Researcher: A phenylalanine on a loop marks this site on a YopX protein domain-containing protein from Cyanobacteriota. The binder is an antibody Fv, numbered sequentially along each chain.

The target is: MKTRTTNNISGCWLGTYWQAGQPIRFEATLVQGGSVVDGRILDANYLGESSMRGELLGHRIFFIKRYLTTSPNPIRYSGTLTEDGNYMCGHWRIGSFDSGRWEAYRGYDALSEELSVLVTTHPLIRAASIEDDVLEI

The starting design is: VH: QVQLVQSGAEVKKPGSSVKVSCKASGYTFTSYNIHWVRQAPGQGLEWMGEIFAGTGLTDYNQRFKGRVTITADESTSTAYMELSSLRSEDTAVYYCARFSSINGEKTVIWGQGTLVTVSS VL: DIVMTQTPLSLSVTPGQPASISCRSSQSLSDFDGDDYRHWYLQKPGQSPQLLIYEASNRASGVPDRFSGSGSGTDFTLKISRVEAEDVGVYYCMQDLYGPFTFGQGTKLEIK

Predicted complex (target, then binder):
Amino acid sequence: MKTRTTNNISGCWLGTYWQAGQPIRFEATLVQGGSVVDGRILDANYLGESSMRGELLGHRIFFIKRYLTTSPNPIRYSGTLTEDGNYMCGHWRIGSFDSGRWEAYRGYDALSEELSVLVTTHPLIRAASIEDDVLEI
Amino acid sequence: QVQLVQSGAEVKKPGSSVKVSCKASGYTFTSYNIHWVRQAPGQGLEWMGEIFAGTGLTDYNQRFKGRVTITADESTSTAYMELSSLRSEDTAVYYCARFSSINGEKTVIWGQGTLVTVSS
Amino acid sequence: DIVMTQTPLSLSVTPGQPASISCRSSQSLSDFDGDDYRHWYLQKPGQSPQLLIYEASNRASGVPDRFSGSGSGTDFTLKISRVEAEDVGVYYCMQDLYGPFTFGQGTKLEIK
């Protein structure tokens, strides 16, 4: 994965947060403009999809996560982005009663990865076919 | 039964340090935060900071930044709060507390408190 | 820091009568429903504090239904419909939305 020199976290992220010792996987799609970050996060459990909004200031990330349908409580996330821009980790909290750690790695589009393998193994499937008919996998 | 048992009262001179212990039992120590709250004589409650015992991650009231260190020892299920450069204004009862949310129900279990007296 | 201001600071109540304690935050909690981050604690004489009301209006386990909480924005109220002798102590409001977490200065409840 290529190193980022501008501290931009736009893109797809795959992560885990821990609550009462139990790991919960999530995926996030983030968009950053200036210092402001917006996005959506999908948990691998019944809590489902949430929105997030926050700021990246240097290597420090701060954001509020709020589930769209399952829980009204805002969840405060704080953390640190590594110098290569591909890993974040930190601490989440809901007031004084709940907190835990979290981490995330920059993710890849799984479909794009499958297309790379398919194109490598079948030379007649090129960019135009990929753009239109990639879904045959 | 969830319990937090704190170390005994201490008398300290100005400029010294104190380390208060908080031994937890009856729950999975590494799954919850321990908070520290103090109460000076005749005064209200003041939040000092917290630790998530499972990771050692801390958060401090900036009022105490540089003087407070909160730690946890997983092998003994014990949290510690150390306050350095003590002043007479640090005379207080120091509490540890475990905050939790289980099935949406909020609970707080408090230690018995530790009186720290700072006097010359 | 968020300052939590309680009124009154002291109450003397005849048993069986109602009591009301107000708490006001120094900043709006407008980005969130502030009720989810406002709590009441009771400290009985010689005891550690105990959680009384959480998230503005939910009674903690074992708290009698004569205790109720309400409010939003900057204002937050605890009510006791009929004060009993066991209710003596100091009542603290508390916010845990913004660090550092802060308590009100306390309201001492006494029986006449």
């Amino acid at each position: 994965m290529k190193t980022r020199t501008t501290n931009n976290i736009s893109g797809c992220w795959l992560g885990t947060y821990w609550q009462a010792g139990q790991p919960i996987r999530f995926e996030a799609t983030l968009v950053q403009g200036g210092s402001v970050v917006d996005g959506r996060i999908l948990d691998a459990n019944y809590l489902g999809e949430s929105s997030m909004r926050g700021e990246l200031l240097g290597h420090r990330i701060f954001f509020i996560k709020r589930y769209l349908t399952t829980s009204p409580n805002p969840i405060r996330y704080s953390g640190t982005l590594t110098e290569d821009g591909n890993y974040m980790c930190g601490h989440w909290r809901i007031g004084s009663f709940d907190s835990g750690r979290w981490e995330a790695y920059r993710g890849y589009d799984a479909l794009s990865e499958e297309l790379s393998v398919l194109v490598t193994t079948h030379p007649l499937i090129r960019a135009a076919s990929i753009e239109d008919d990639v879904l045959e996998i | 039964q969830v319990q937090l048992v704190q170390s005994g009262a201490e008398v300290k001179k100005p400029g010294s340090s104190v380390k208060v212990s908080c031994k937890a039992s009856g729950y999975t120590f590494t799954s919850y935060n321990i908070h520290w709250v103090r109460q000076a004589p005749g005064q209200g409650l003041e939040w000092m900071g917290e630790i998530f015992a499972g990771t050692g991650l801390t958060d401090y009231n900036q009022r105490f930044k540089g003087r407070v260190t909160i730690t946890a020892d997983e092998s003994t299920s014990t949290a510690y709060m150390e306050l350095s450069s003590l002043r007479s204004e640090d005379t207080a009862v120091y509490y540890c507390a475990r905050f939790s949310s289980i099935n949406g129900e909020k609970t707080v279990i408090w230690g018995q408190g530790t009186l720290v007296t700072v006097s010359s | 820091d968020i300052v939590m201001t309680q009124t009154p600071l002291s109450l003397s109540v005849t048993p069986g009568q109602p009591a009301s304690i107000s708490c006001r935050s120094s900043q709006s909690l407008s980005d969130f429903d502030g009720d989810d981050y406002r709590h009441w604690y009771l400290q009985k004489p010689g005891q550690s504090p105990q959680l009384l009301i959480y998230e503005a209006s939910n009674r903690a386990s074992g708290v009698p239904d004569r205790f109720s909480g309400s409010g939003s924005g900057t204002d937050f109220t605890l009510k006791i419909s009929r004060v009993e002798a066991e209710d003596v102590g100091v009542y603290y409001c508390m916010q845990d939305l913004y660090g550092p977490f802060t308590f009100g200065q306390g309201t001492k409840l006494e029986i006449k």

How do they meet?

Modeller: That residue is target Phe97, surrounded by VH Phe99, Lys106 and Val108 and by VL His39 and Leu51. Nearby, target Arg93 forms salt bridges with VH Glu50 and Asp59. Every structure and outcome here is a computed prediction, not a laboratory measurement. Binder residues carry VH or VL; all others are the target's.

Researcher: What does VH L57T do, in CDR-H2?

Modeller: The model finds it more likely to bind, so it becomes the working design. Threonine lies against target His91 as leucine did, and VH Asn33 gains a hydrogen bond to that histidine. A smaller, polar side chain may suit this exposed strand better.

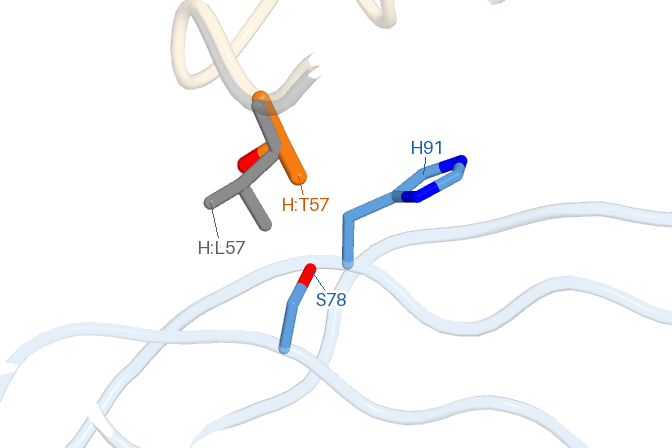
VH L57T beside target Ser78 and His91, with the old side chain gray, the new one orange and target residues blue. Dashes in these pictures mark polar contacts in a single prediction; the text counts only contacts that most of the models share.

Researcher: And VL D96Y with G99Y, in CDR-L3?

Modeller: Binding becomes far less likely, by the model. VL Asp96 fits against Gly95 and Ser96, hydrogen-bonding to the serine's backbone and side chain, while VL Gly99 only grazes Arg76. The variant cannot be placed reliably. Lost bonds and added bulk are both plausible causes, and neither substitution can be singled out.

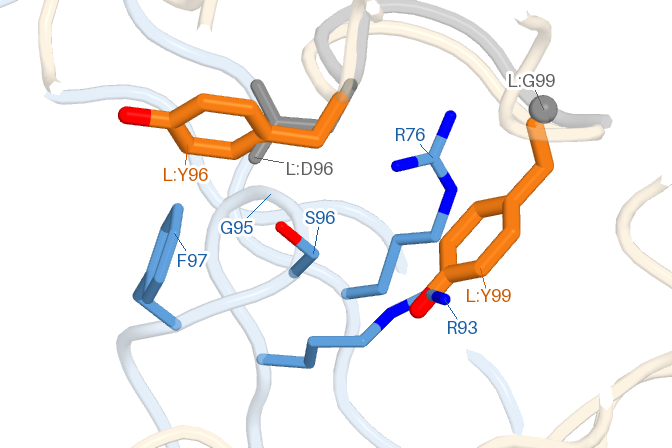
VL D96Y and G99Y overlaid on the earlier pose, with target Arg76, Arg93 and Gly95 to Phe97.

Researcher: What about VL F101Q, in the same loop?

Modeller: That variant is predicted to be far less likely to bind. The phenylalanine covers Arg93, Gly95 and Ser96, whereas glutamine hardly reaches Ser96. A broad ring probably suits this spot because glycine leaves the target's backbone open to close packing.

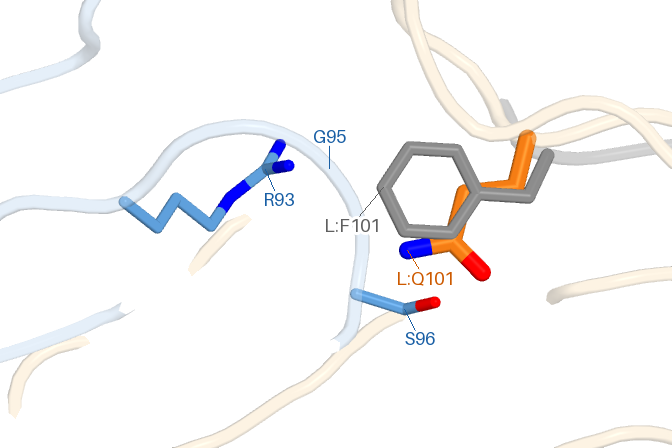
VL F101Q with target Arg93, Gly95 and Ser96.

Researcher: How does VL D96G fare?

Modeller: It is less likely to bind, by the model. Glycine makes a backbone-to-backbone hydrogen bond with Ser96, but the aspartate's packing and side-chain bonding disappear. VH Asn33 also loses His91, although VH Asp59 gains a salt bridge to Arg76. This single substitution suggests that the aspartate itself matters, as a short hydrogen-bond acceptor for the serine.

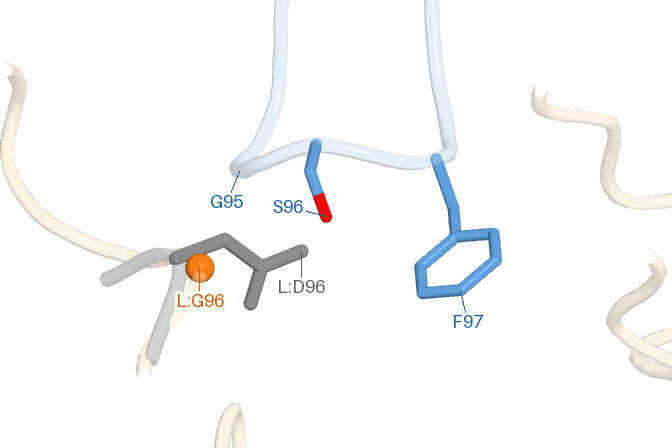
VL D96G with target Gly95, Ser96 and Phe97.

Researcher: Suppose VH K106T in CDR-H3 comes with VL Y37D in CDR-L1?

Modeller: The model rates the pair far less likely to bind. In the working design, VH Lys106 lies along Phe97 and forms a salt bridge with Asp98, while VL Tyr37 hydrogen-bonds to Asn73 and rests against it and Ile94. No dependable pose emerges for the variant. The shorter replacements might give up either set of contacts, or both.

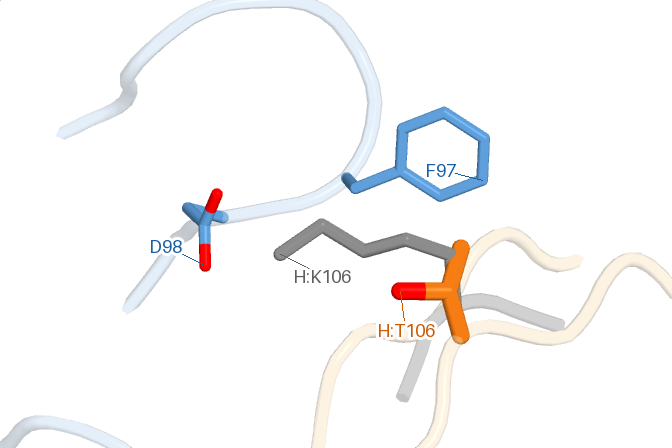
VH K106T overlaid on the earlier pose, with target Phe97 and Asp98.

Researcher: What happens with VH S100R, in CDR-H3?

Modeller: The predicted likelihood of binding falls. Either side chain only brushes Phe97, but the pose shifts. Contacts appear elsewhere, including a salt bridge from VL Asp35 to Arg66, while VH Asn33 and Phe52 lose His91 and VH Glu50 loses its packing against Arg93. Accommodating the long arginine may disturb the fit along the strand.

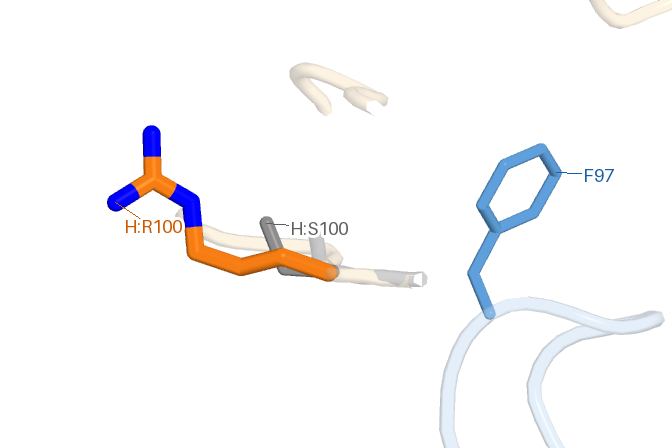
VH S100R near target Phe97, with the old binder overlaid on the new pose.

Researcher: And VH F99Y together with VL P100V, in CDR-H3 and CDR-L3?

Modeller: Together they make binding less likely in the model. Tyrosine meets Ser96 and Phe97 just as phenylalanine does, and neither residue at VL 100 contacts the target consistently. The backbone of VL Gly99 even gains a hydrogen bond to Arg93, so the contacts do not explain the decline.

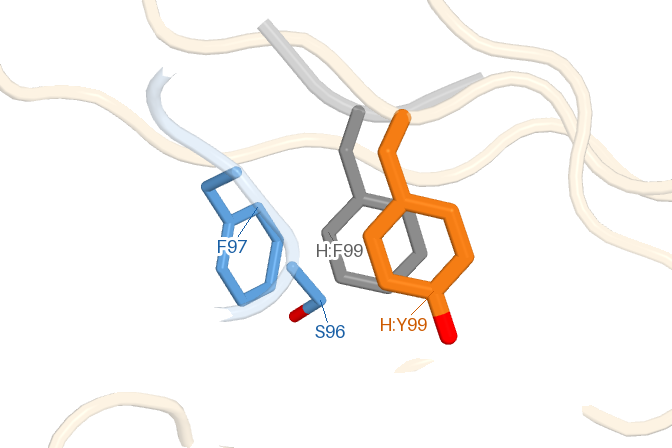
VH F99Y with target Ser96 and Phe97.

Researcher: What of VH H35L, in CDR-H1, with VL Y37T?

Modeller: This variant comes out less likely to bind in the prediction. VH His35 hydrogen-bonds to the Ser96 backbone, which leucine's side chain cannot do. Threonine at VL 37 loses the tyrosine's contacts with Asn73 and Ile94, and the bond from VH Asn33 to His91 goes too. Either substitution could be responsible.

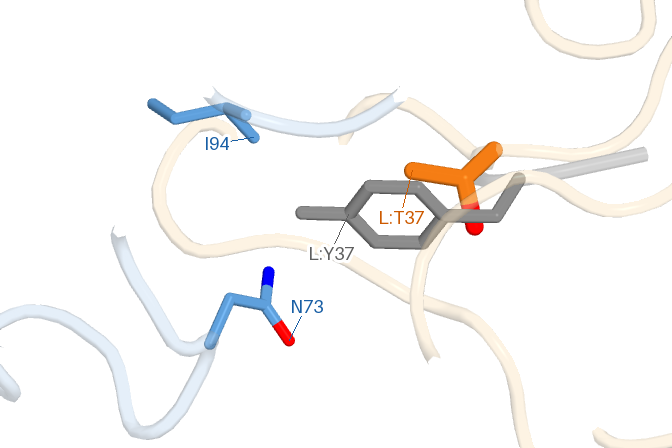
VL Y37T with target Asn73 and Ile94.

Researcher: How about VH S101W, in CDR-H3?

Modeller: By the model, it is far less likely to bind. The serine tucks against Phe97 and hydrogen-bonds to Asp98. With tryptophan the pose is uncertain, so I can only infer that a large ring fits poorly where a small hydroxyl serves.

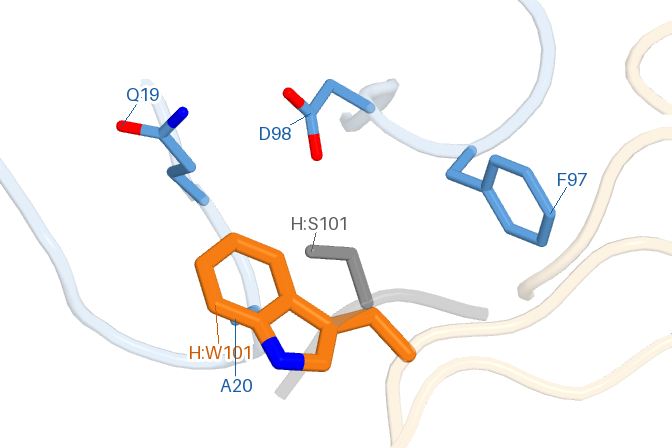
VH S101W with target Gln19, Ala20, Phe97 and Asp98.

Researcher: What does the trial combining VH T57L and S100G show?

Modeller: Binding is predicted to be less likely. The restored leucine sits against Gly90 instead of His91, and VH Asn33 loses its bond to His91. Glycine at VH 100 skims Phe97 much as serine does. This agrees with the earlier preference for threonine, though the glycine may contribute.

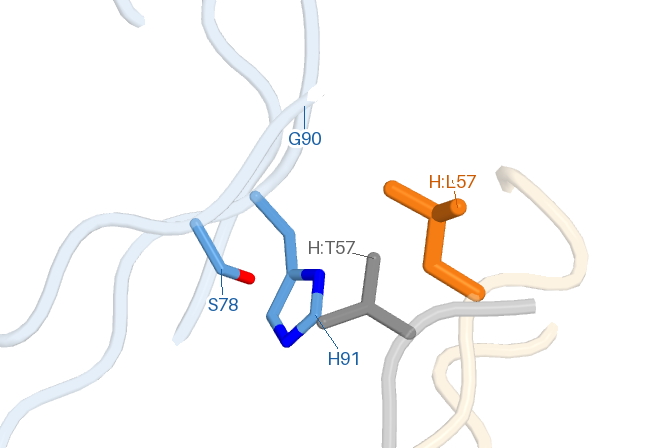
VH T57L with target Ser78, Gly90 and His91.

Researcher: And VL D36L with Y37F, in CDR-L1?

Modeller: The pair is more likely to bind, by the model, and both join VH Thr57 in the working design. VL Leu36 reaches Asn73, where aspartate had no lasting contact. VL Phe37 gives up the hydrogen bond to Asn73 but keeps the packing there and on Ile94, adding Pro74 and Gly95. Broader nonpolar contact may be the benefit, though the trial does not separate the substitutions.

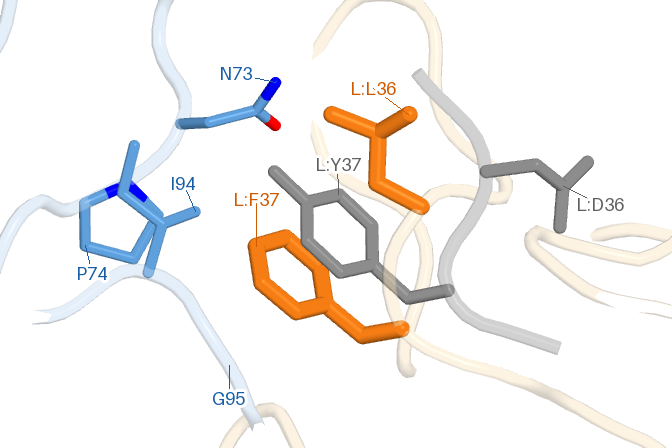
VL D36L and Y37F with target Asn73, Pro74, Ile94 and Gly95.

Researcher: What follows from VL F37N?

Modeller: The model judges it less likely to bind. Asparagine only grazes Asn73 and Gly95, leaving Pro74 and Ile94 behind. This supports a need for a ring spanning the two target loops, and fits the paired trials that put aspartate or threonine here.

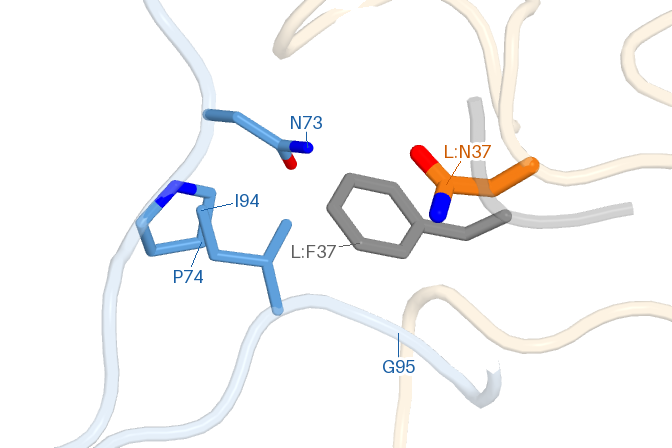
VL F37N with target Asn73, Pro74, Ile94 and Gly95.

Researcher: How does VH N33S do, in CDR-H1?

Modeller: It is far more likely to bind, by the model, and enters the working design. At this stage both asparagine and serine hydrogen-bond to Ser99, so the differences lie elsewhere. VH Glu50 gains packing and a hydrogen bond with His91, and VH Thr55 reaches Gly90. Meanwhile VH His35 loses its bond to the Ser96 backbone, VH Thr57 its packing against His91, and VL Phe37 its contact with Pro74. The smaller serine may let CDR-H2 settle differently, but these exchanges do not clearly explain so large a gain.

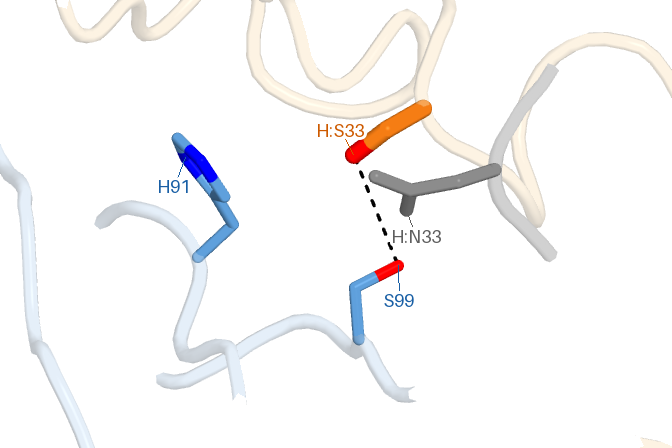
VH N33S with target His91 and Ser99.

Researcher: What about VL D33Y, in CDR-L1?

Modeller: Predicted binding becomes far less likely. The aspartate lightly touches Pro72 and Asn73, whereas tyrosine lies against Ser71 and Pro72 and hydrogen-bonds to the Thr70 backbone. VH Asp59 loses its packing against Arg76, which hardly accounts for such a drop. Added local contact need not improve a design.

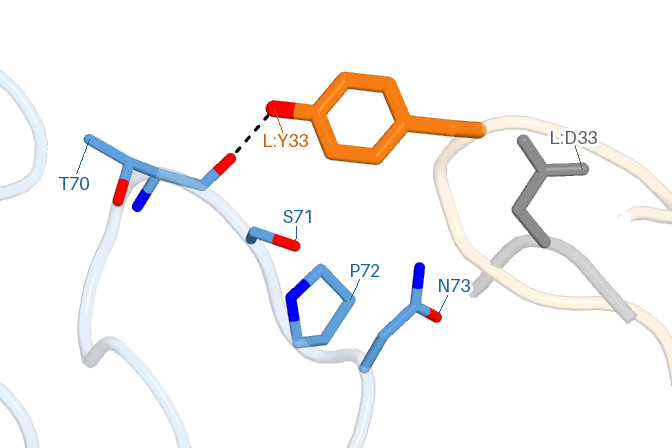
VL D33Y with target Thr70, Ser71, Pro72 and Asn73.

Researcher: And VH T57I?

Modeller: That makes the design less likely to bind, according to the model. VH Thr57 now rests on Gly79 and Gly90 and hydrogen-bonds to both the backbone and side chain of His91. Isoleucine contacts Ser78, Gly79 and His91 without those bonds. Arg76 gains a bond to the VL Leu97 backbone but loses its salt bridge with VH Asp59, and VL Glu55 comes near the like-charged Asp98. Since isoleucine and leucine both trail threonine, its hydroxyl or smaller size probably matters.

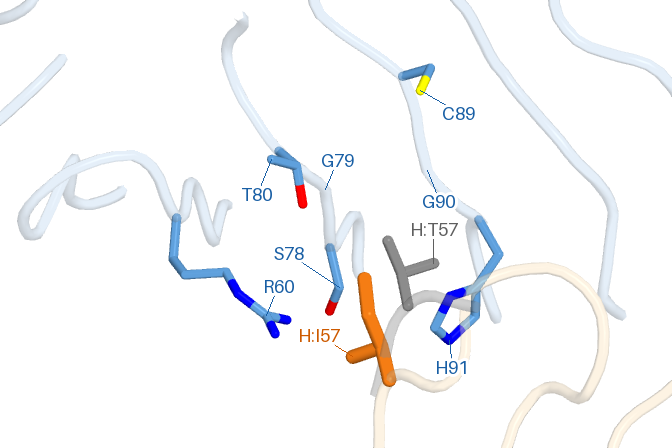
VH T57I with target residues including Ser78, Gly79, Gly90 and His91.

Researcher: Which design comes out best overall?

Modeller: The one carrying VH N33S and L57T with VL D36L and Y37F. It has a confidently predicted interface and is far more likely to bind than the start, by the model.

Its sequence is: VH: QVQLVQSGAEVKKPGSSVKVSCKASGYTFTSYSIHWVRQAPGQGLEWMGEIFAGTGTTDYNQRFKGRVTITADESTSTAYMELSSLRSEDTAVYYCARFSSINGEKTVIWGQGTLVTVSS VL: DIVMTQTPLSLSVTPGQPASISCRSSQSLSDFDGDLFRHWYLQKPGQSPQLLIYEASNRASGVPDRFSGSGSGTDFTLKISRVEAEDVGVYYCMQDLYGPFTFGQGTKLEIK

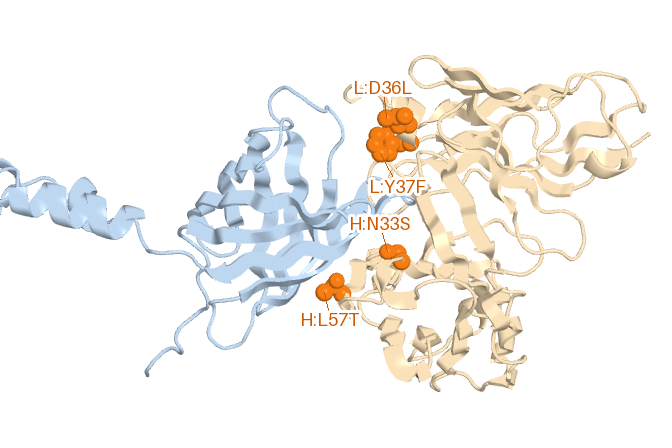
The whole final complex, with the target pale blue, the binder pale orange and side chains that differ from the start as orange spheres.

Researcher: So what does this target want from a binder?

Modeller: The predictions favor an aromatic and aliphatic enclosure for Phe97, built from VH Phe99, Lys106 and Val108 with VL His39, Leu51 and Tyr54. Beside it, they favor aspartate at VL 96 to bond with Ser96, phenylalanine at VL 101 over Gly95, and VH Ser101 and Lys106 as partners for Asp98. Toward Asn73 and Ile94, they prefer a ring at VL 37, best seen as phenylalanine paired with VL Leu36.

Along the strands, they favor small hydroxyl side chains: serine at VH 33 for Ser99 and threonine at VH 57 for His91. VH Phe52 packing and the salt bridges from VH Glu50 and Asp59 to target arginines complete that face, though no trial varies them.

The predictions argue against bulky replacements at VH 100, VH 101 and VL 33, purely nonpolar side chains at VH 57, removing VL Asp96, and trading the rings at VL 37 or VL 101 for smaller polar groups.